# Varying a nanobody against a bacterial DUF7673 family protein

The surface this nanobody covers is mostly helical. Near the N-terminus of the target, a bacterial DUF7673 family protein, a helix presents two arginines among smaller side chains. The patch continues over two glycine-containing loops to a later helix.

Target: MSTSDARLAALRRLWTVANGHSGQCKTIAKFLLGLYNGYRFPFDLTDFRTLDHTLFRGCLQVLEQDYRPELEVHDRLGIPGAQFERLAEDWGIRDHSREGAL

Starting nanobody: QVQLAESGGGLVQPGGSLRLSCSASGGSFPIELMGWYRQAPGKQRELVASILMDPSSITNYADSVKGRFTISRDNVEKRVYLEMNNLKPEDTAVYYCNAVDEESDYWGQGTQVTVSS

Modelled complex:
């Protein structure tokens, strides 16, 4: 079993968690949005402190894969980018590329 | 190693229904997530639905199937179901069961679903 399989498995698990309803689910959503577009959705690294150990380990595995990505995170999950956009809307996670216009 | 067994595919008319089943066996670690992907000819494999195998049972669906498909799990066995209603020709694909433990993910061999009049 390759390390790449474990990292993709972790990513799949995190996507499902991000669609839940708890505080940790929101943190995972913010993390994944940061990988999707870090300029629009910057992620505060101290938010990792709120995760249980299993979720934190999953985030580390995903970061290792995303270090030199050959595919965008949503493509690796097999989902359209529009579902990431809706994830941001559903959680109310701000698109920081538009904040300066206020 | 985790072994996945899918069943329930077939040929159905538009508007019809099918129920897919997948069971997981073997492996050294608890299964944490199960789900369904599909791949039509000439297209990339896409996520259809997934469910966490813990008591939260958090589910996720592709936008294209929301309201029509339902994923569920057996509380005792490592088994998931995909209830597919109001099927459309664009749902035609090979459907693959996916299972995830802490170390890897695993795939079934696939079951054909064909929606045609």
């Amino acid at each position: 079993m390759s390390t790449s399989d474990a990292r993709l498995a972790a990513l799949r698990r995190l996507w499902t968690v991000a669609n839940g309803h708890s505080g940790q689910c929101k943190t995972i959503a913010k993390f994944l949005l940061g990988l999707y577009n870090g300029y629009r959705f910057p992620f505060d690294l101290t938010d990792f402190r709120t995760l249980d150990h299993t979720l934190f380990r999953g985030c580390l595995q995903v970061l290792e894969q995303d270090y030199r990505p050959e595919l965008e995170v949503h493509d690796r999950l097999g989902i359209p980018g529009a579902q990431f956009e809706r994830l941001a809307e559903d959680w109310g996670i701000r698109d920081h590329s538009r904040e300066g216009a206020l | 190693q985790v072994q996945l067994a899918e069943s329930g595919g077939g040929l159905v008319q538009p508007g019809g229904s099918l129920r897919l089943s997948c069971s997981a066996s073997g492996g050294s670690f608890p299964i944490e997530l199960m789900g369904w992907y599909r791949q039509a000819p000439g297209k990339q494999r896409e996520l259809v639905a997934s469910i966490l195998m813990d008591p939260s049972s958090i589910t996720n669906y592709a936008d294209s199937v929301k309201g029509r498909f339902t994923i569920s799990r057996d509380n005792v066995e490592k088994r998931v179901y995909l209830e597919m209603n109001n099927l459309k020709p664009e749902d035609t694909a090979v459907y693959y069961c996916n299972a995830v433990d802490e170390e890897s993910d695993y795939w079934g061999q696939g079951t054909q679903v064909t929606v045609s009049s």

The structures and binding effects below may look plausible, but all are predictions and none has been measured. Numbering runs sequentially along each chain and follows no antibody scheme. Every change is in the nanobody, and each variant is compared with the parent, meaning the best design up to that point.

## L33I

L33, in CDR1, rests against target R12 and T16. With isoleucine there, computed binding goes down sharply. The variant has no reliable docked position, so its contacts can't be read. The two side chains are equally large and similarly nonpolar, which suggests that shape matters: isoleucine branches closer to the backbone.

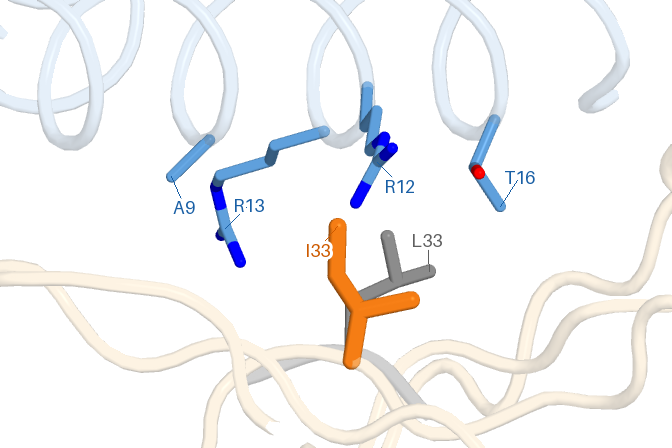
L33I beside target A9, R12, R13 and T16, with the old side chain in gray, the new one in orange and target residues in blue. Throughout, dashed lines are the polar contacts of just the one model drawn; only those that persist from model to model count as bonds in the text.

## E32M, L33N, L52K and S104G

In the parent, E32 forms a salt bridge with target R13, L33 contacts R12 and T16, L52 in CDR2 lies over T16 and V17, and S104 in CDR3 touches M1. Computed binding goes down a long way, and the complex can't be modelled with confidence. Removing a charge pair and making two leucine positions polar could each hurt, but this variant can't separate them.

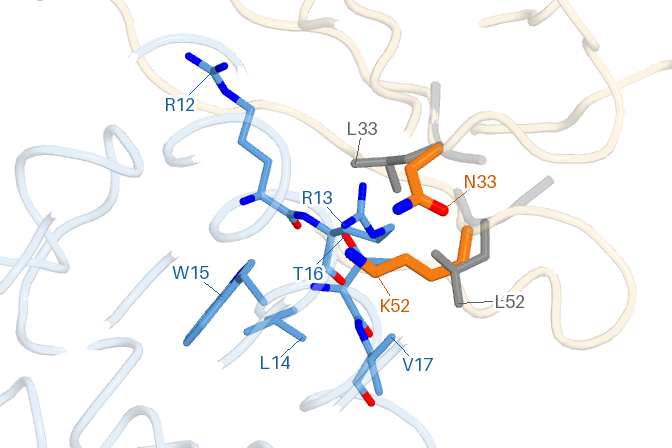
L52K and L33N, overlaid on the parent's pose, near target R12, R13, T16 and V17.

## D101Y

D101, in CDR3, makes a backbone hydrogen bond with target R13. Tyrosine sends computed binding up, and this variant becomes the parent.

Y101 itself has no consistent contact with the target. Instead, nanobody E103 gains a salt bridge to target R57 and a hydrogen bond to Q61. Nanobody D105 settles against target R12 and away from the like-charged D5, while E32 loses its packing against R13. The benefit is probably indirect, through a repositioned CDR3.

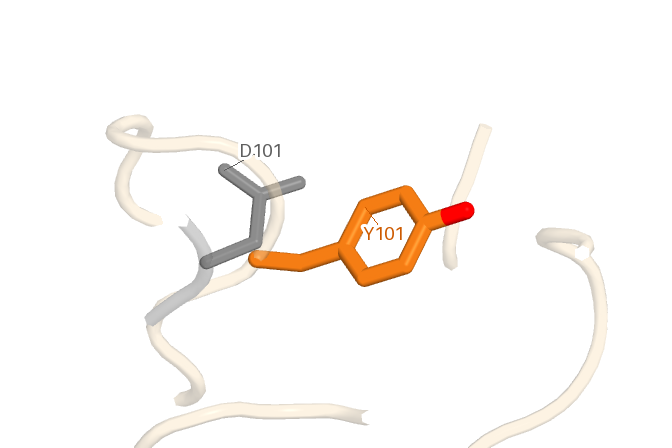
D101Y, with no target residue near enough to be drawn.

## Y101S

Serine replaces Y101, which has no lasting target contact. Computed binding goes down, so tyrosine stays. S101 only grazes target A9, and the previous rearrangement reverses: nanobody E103 lets go of target R57 and Q61, and D105 loses its packing against R12 and returns toward D5. In this parent, tyrosine seems to support a more favorable loop arrangement.

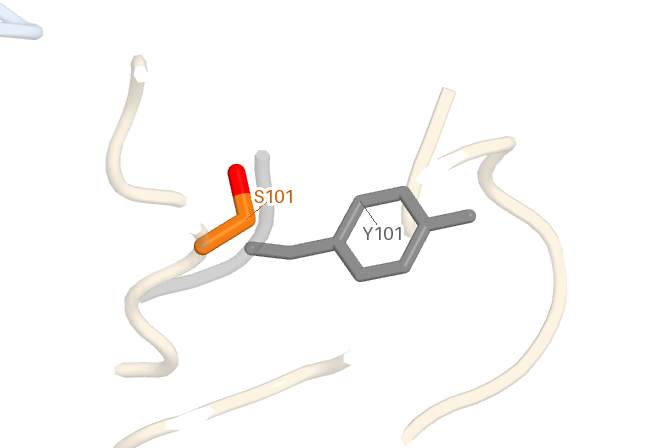
Y101S, with no target residue within drawing range.

## D105E

D105, in CDR3, lies against target A9 and R12 and forms a salt bridge with the arginine. Lengthening it to glutamate leaves computed binding about level, and the parent is kept.

E105 retains the salt bridge but not the packing. Nanobody E102 gains a backbone hydrogen bond with target R13, and E103 trades its R57 salt bridge for closer contact with Q61. The gains and losses may simply cancel.

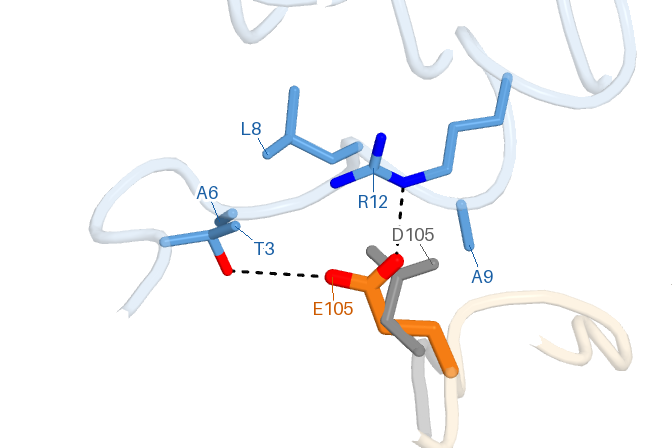
D105E near target A6, L8, A9 and R12.

## I58S

I58, in CDR2, covers target T16 and G20. Down goes computed binding with serine, by a wide margin, and no dependable pose emerges. Glycine has no side chain, so the target's backbone is exposed there. Isoleucine can lie across such a spot, whereas serine is probably too small and polar.

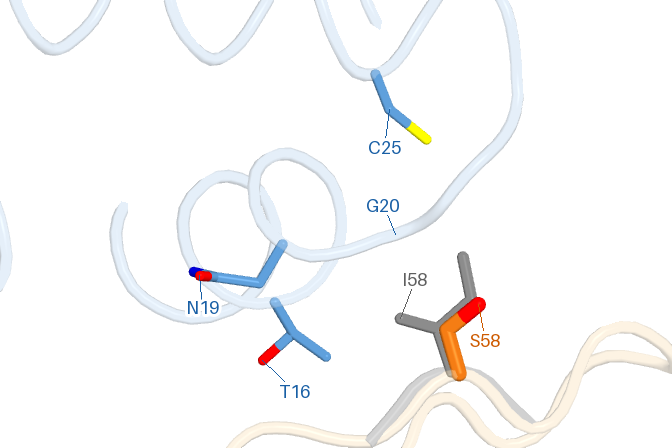
I58S near target T16, N19, G20 and C25.

## L33R

Arginine takes the place of the leucine that contacts target R12 and T16. Computed binding goes down steeply, and the nanobody's placement becomes uncertain. Positive charge beside target R12 and R13 is a plausible liability, though the isoleucine result suggests that losing leucine's fit may be enough.

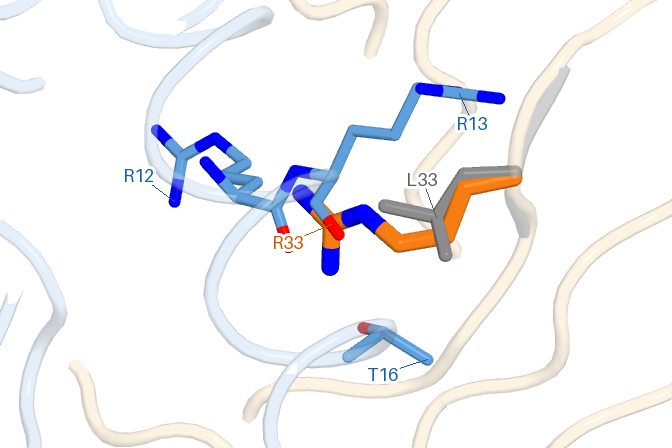
L33R, superimposed on the parent's pose, beside target R12, R13 and T16.

## S50T, S57G, V100A and D105E

In CDR2, S50 hydrogen-bonds to target T16, and S57 makes no regular target contact. In CDR3, V100 touches target A9, and D105 contacts A9 and pairs with R12. With these changes together, computed binding goes up, and all four pass into the new parent.

T50 keeps the hydrogen bond, A100 still meets A9, E105 keeps only the salt bridge, and G57 stays clear of the target. Nanobody L33 now also reaches target R13, while E103 exchanges its R57 salt bridge for packing against Q61. Smaller alanine and longer glutamate might suit each other, but this variant can't assign credit.

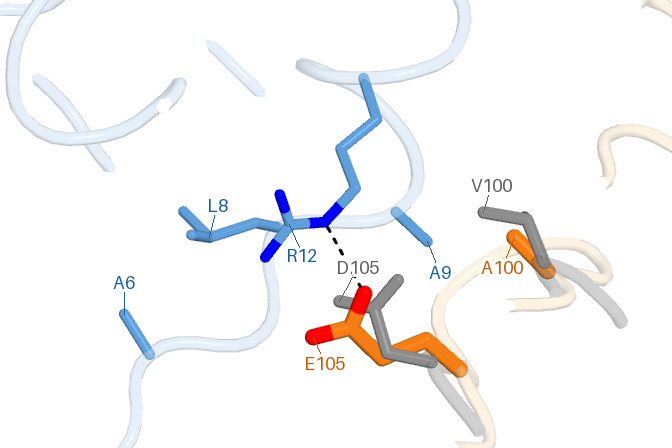
D105E and V100A near target A6, L8, A9 and R12.

## L33D

L33 now contacts target R12, R13 and T16. Aspartate brings computed binding far down, with no trustworthy model of the complex. An acid beside two arginines looks attractive on paper. However, arginine also has a hydrocarbon stem, and this position probably needs to fit against those stems and the threonine's methyl group.

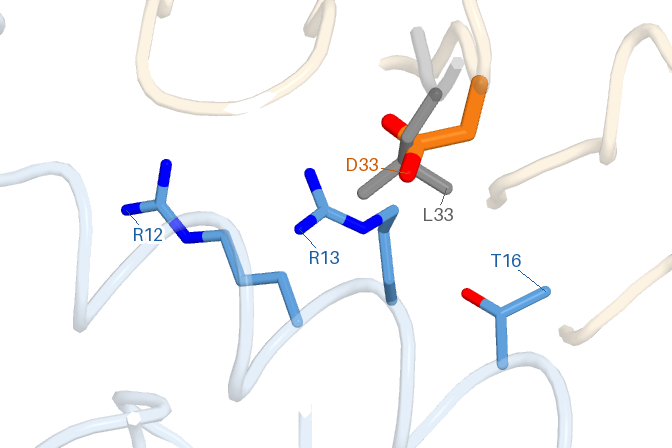
L33D beside target R12, R13 and T16.

## T50Q, I58H, T59N and E105G

T50 hydrogen-bonds to target T16, I58 covers T16 and G20, T59 brushes N19, and E105 pairs with R12. The combination drives computed binding down heavily, leaving the binding mode unresolved. Glycine can't form the salt bridge, and glutamine and histidine may fit poorly around T16. No single change can be blamed.

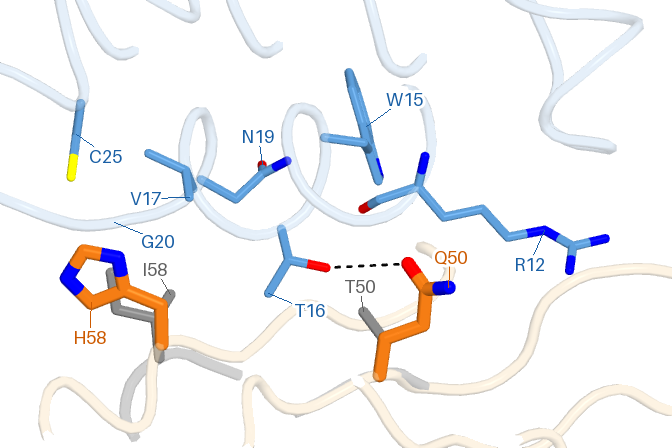
I58H and T50Q around target W15, T16, N19 and G20.

## E105D

This change shortens E105, the partner of target R12, back to aspartate. Computed binding goes down, so glutamate remains. D105 keeps the salt bridge and regains contact with target A9, but nanobody L33 loses R13.

Glutamate therefore helps in this parent, although it made little difference earlier. Its extra reach may pay off only alongside the changes at 50, 57 or 100.

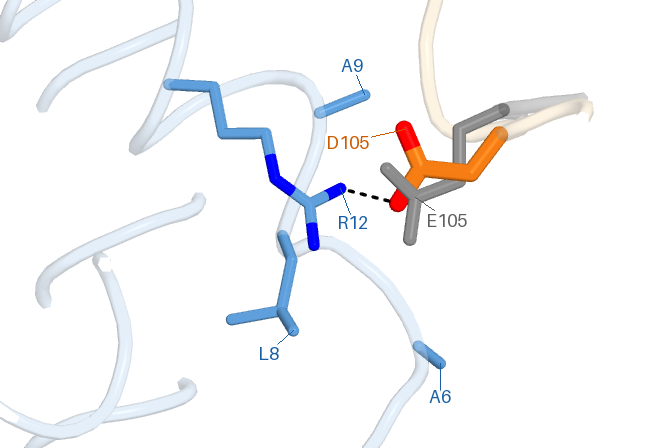
E105D near target A6, L8, A9 and R12.

## I58G

Glycine removes the side chain lying over target T16 and G20. The result is a large step down in computed binding. G58 hardly reaches T16, and the effects spread: nanobody E32 loses its salt bridge with target R13, and N60 its hydrogen bond to N19. Along with the serine result, this suggests that isoleucine's bulk helps seat the nanobody.

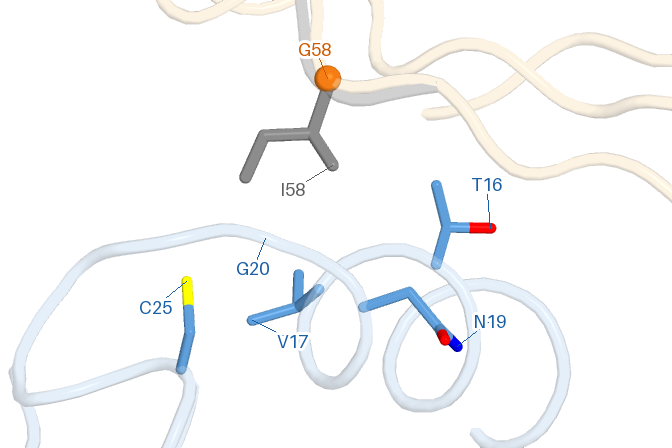
I58G near target T16, N19, G20 and C25.

## L33F

Phenylalanine puts an aromatic ring where leucine meets target R12, R13 and T16. Computed binding goes down substantially. F33 still lies against both arginines but loses T16. Being nonpolar is apparently not enough, and a flat, rigid ring seems unable to fill the space as leucine does.

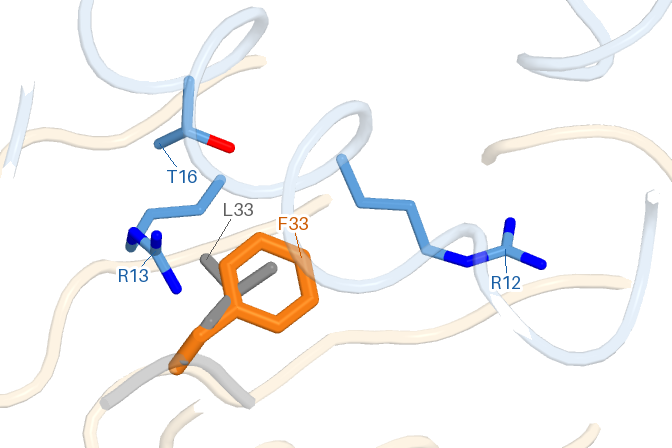
L33F beside target R12, R13 and T16.

## Y101S with T50, G57, A100 and E105

Y101, still without a stable target contact, is again changed to serine. Here computed binding goes up, and the variant takes over as parent.

S101 only skims target A9, but nanobody S104 gains a hydrogen bond to D5. Nanobody E105 now rests against target L8, though it also approaches the like-charged D5. Meanwhile E103 releases Q61 and L33 releases R13. The same change was unfavorable before, so the changes inherited since then probably allow CDR3 to settle differently.

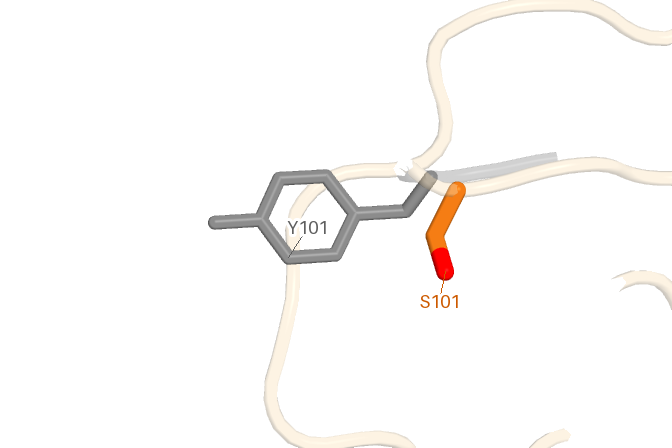
Y101S in the updated parent, with no target residue close enough to show.

## L33E, L52F, N98W and A100I

L33 contacts target R12 and T16, L52 touches T16, N98 in CDR3 lightly meets R12, and A100 sits against A9. Computed binding goes down drastically, and no convincing docking is found. The larger side chains at 52, 98 and 100 could crowd the helix, but losing L33 alone might account for the result.

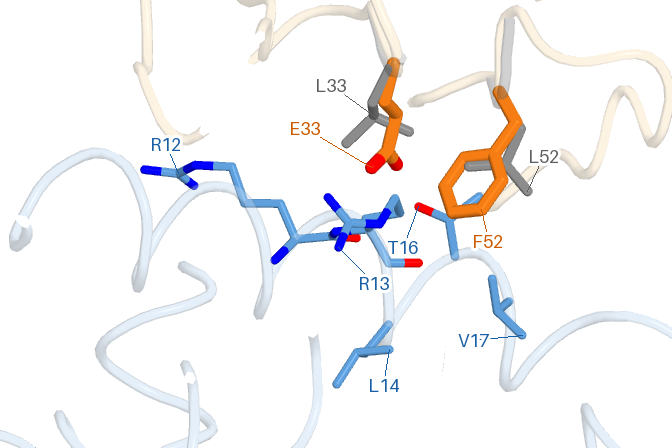
L52F and L33E, placed on the parent's pose, near target R12, R13, T16 and V17.

## S104N

S104 hydrogen-bonds to target D5. With asparagine, computed binding goes down, and serine is retained. N104 loses that bond and makes only glancing contact with target A9. Nanobody E105 loses target L8, while L33 regains R13. Asparagine can also donate hydrogen bonds, but its longer side chain probably has the wrong geometry here.

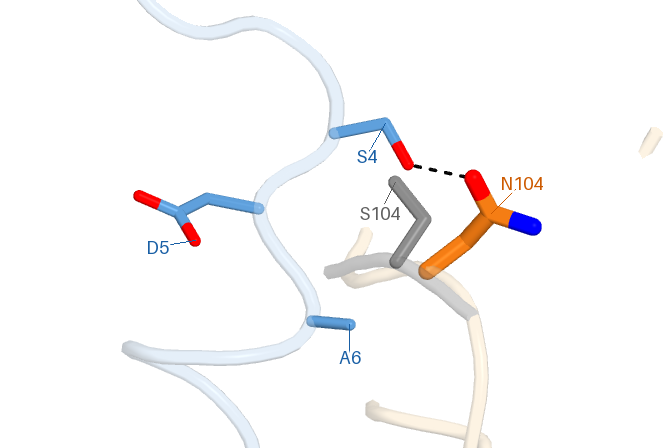
S104N near target S4, D5 and A6.

## What this target wants from a binder

The best design carries S50T, S57G, V100A, D101S and D105E. Its computed binding is far above that of the starting nanobody, and its interface is modelled with confidence.

Final nanobody: QVQLAESGGGLVQPGGSLRLSCSASGGSFPIELMGWYRQAPGKQRELVATILMDPSGITNYADSVKGRFTISRDNVEKRVYLEMNNLKPEDTAVYYCNAASEESEYWGQGTQVTVSS

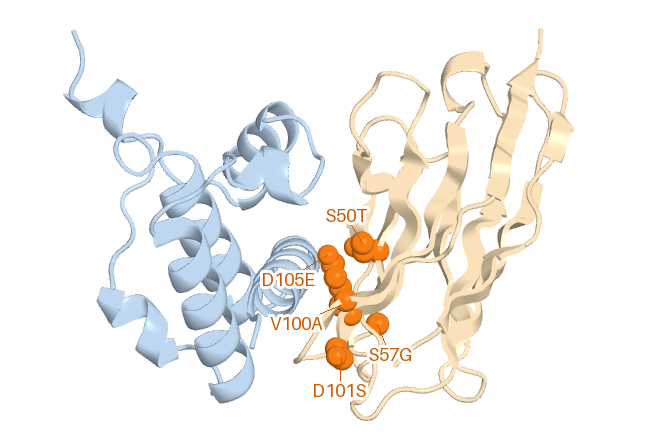
The final complex, with the target in pale blue, the nanobody in pale orange and side chains that differ from the start as orange spheres.

The predictions favor closely fitting nonpolar side chains around target T16: leucine at nanobody position 33, which also meets R12, and isoleucine at 58, which also covers G20. Every replacement tried at either position brings computed binding far down. Nanobody L52 and the hydroxyl-bearing T50 complete this patch, though neither is tested alone.

The target's arginines pair with acids at nanobody positions 32 (to R13) and 105 (to R12). In the later designs, CDR3 favors glutamate at 105, serine at 101, and serine at 104 facing target D5, with A100 against A9.

The framework also carries much of the modelled interface, although these positions are never varied. Nanobody Y37 and W107 contact target R12, L47 meets G78 and I79, N60 hydrogen-bonds to W15 and N19, and D63 engages Q83 and R86.

The predictions argue against charge, an aromatic ring or branching next to the backbone at 33, and against shrinking 58. They also warn against assuming that a CDR3 preference transfers between parents, since the outcomes at both 101 and 105 depend on the rest of the nanobody.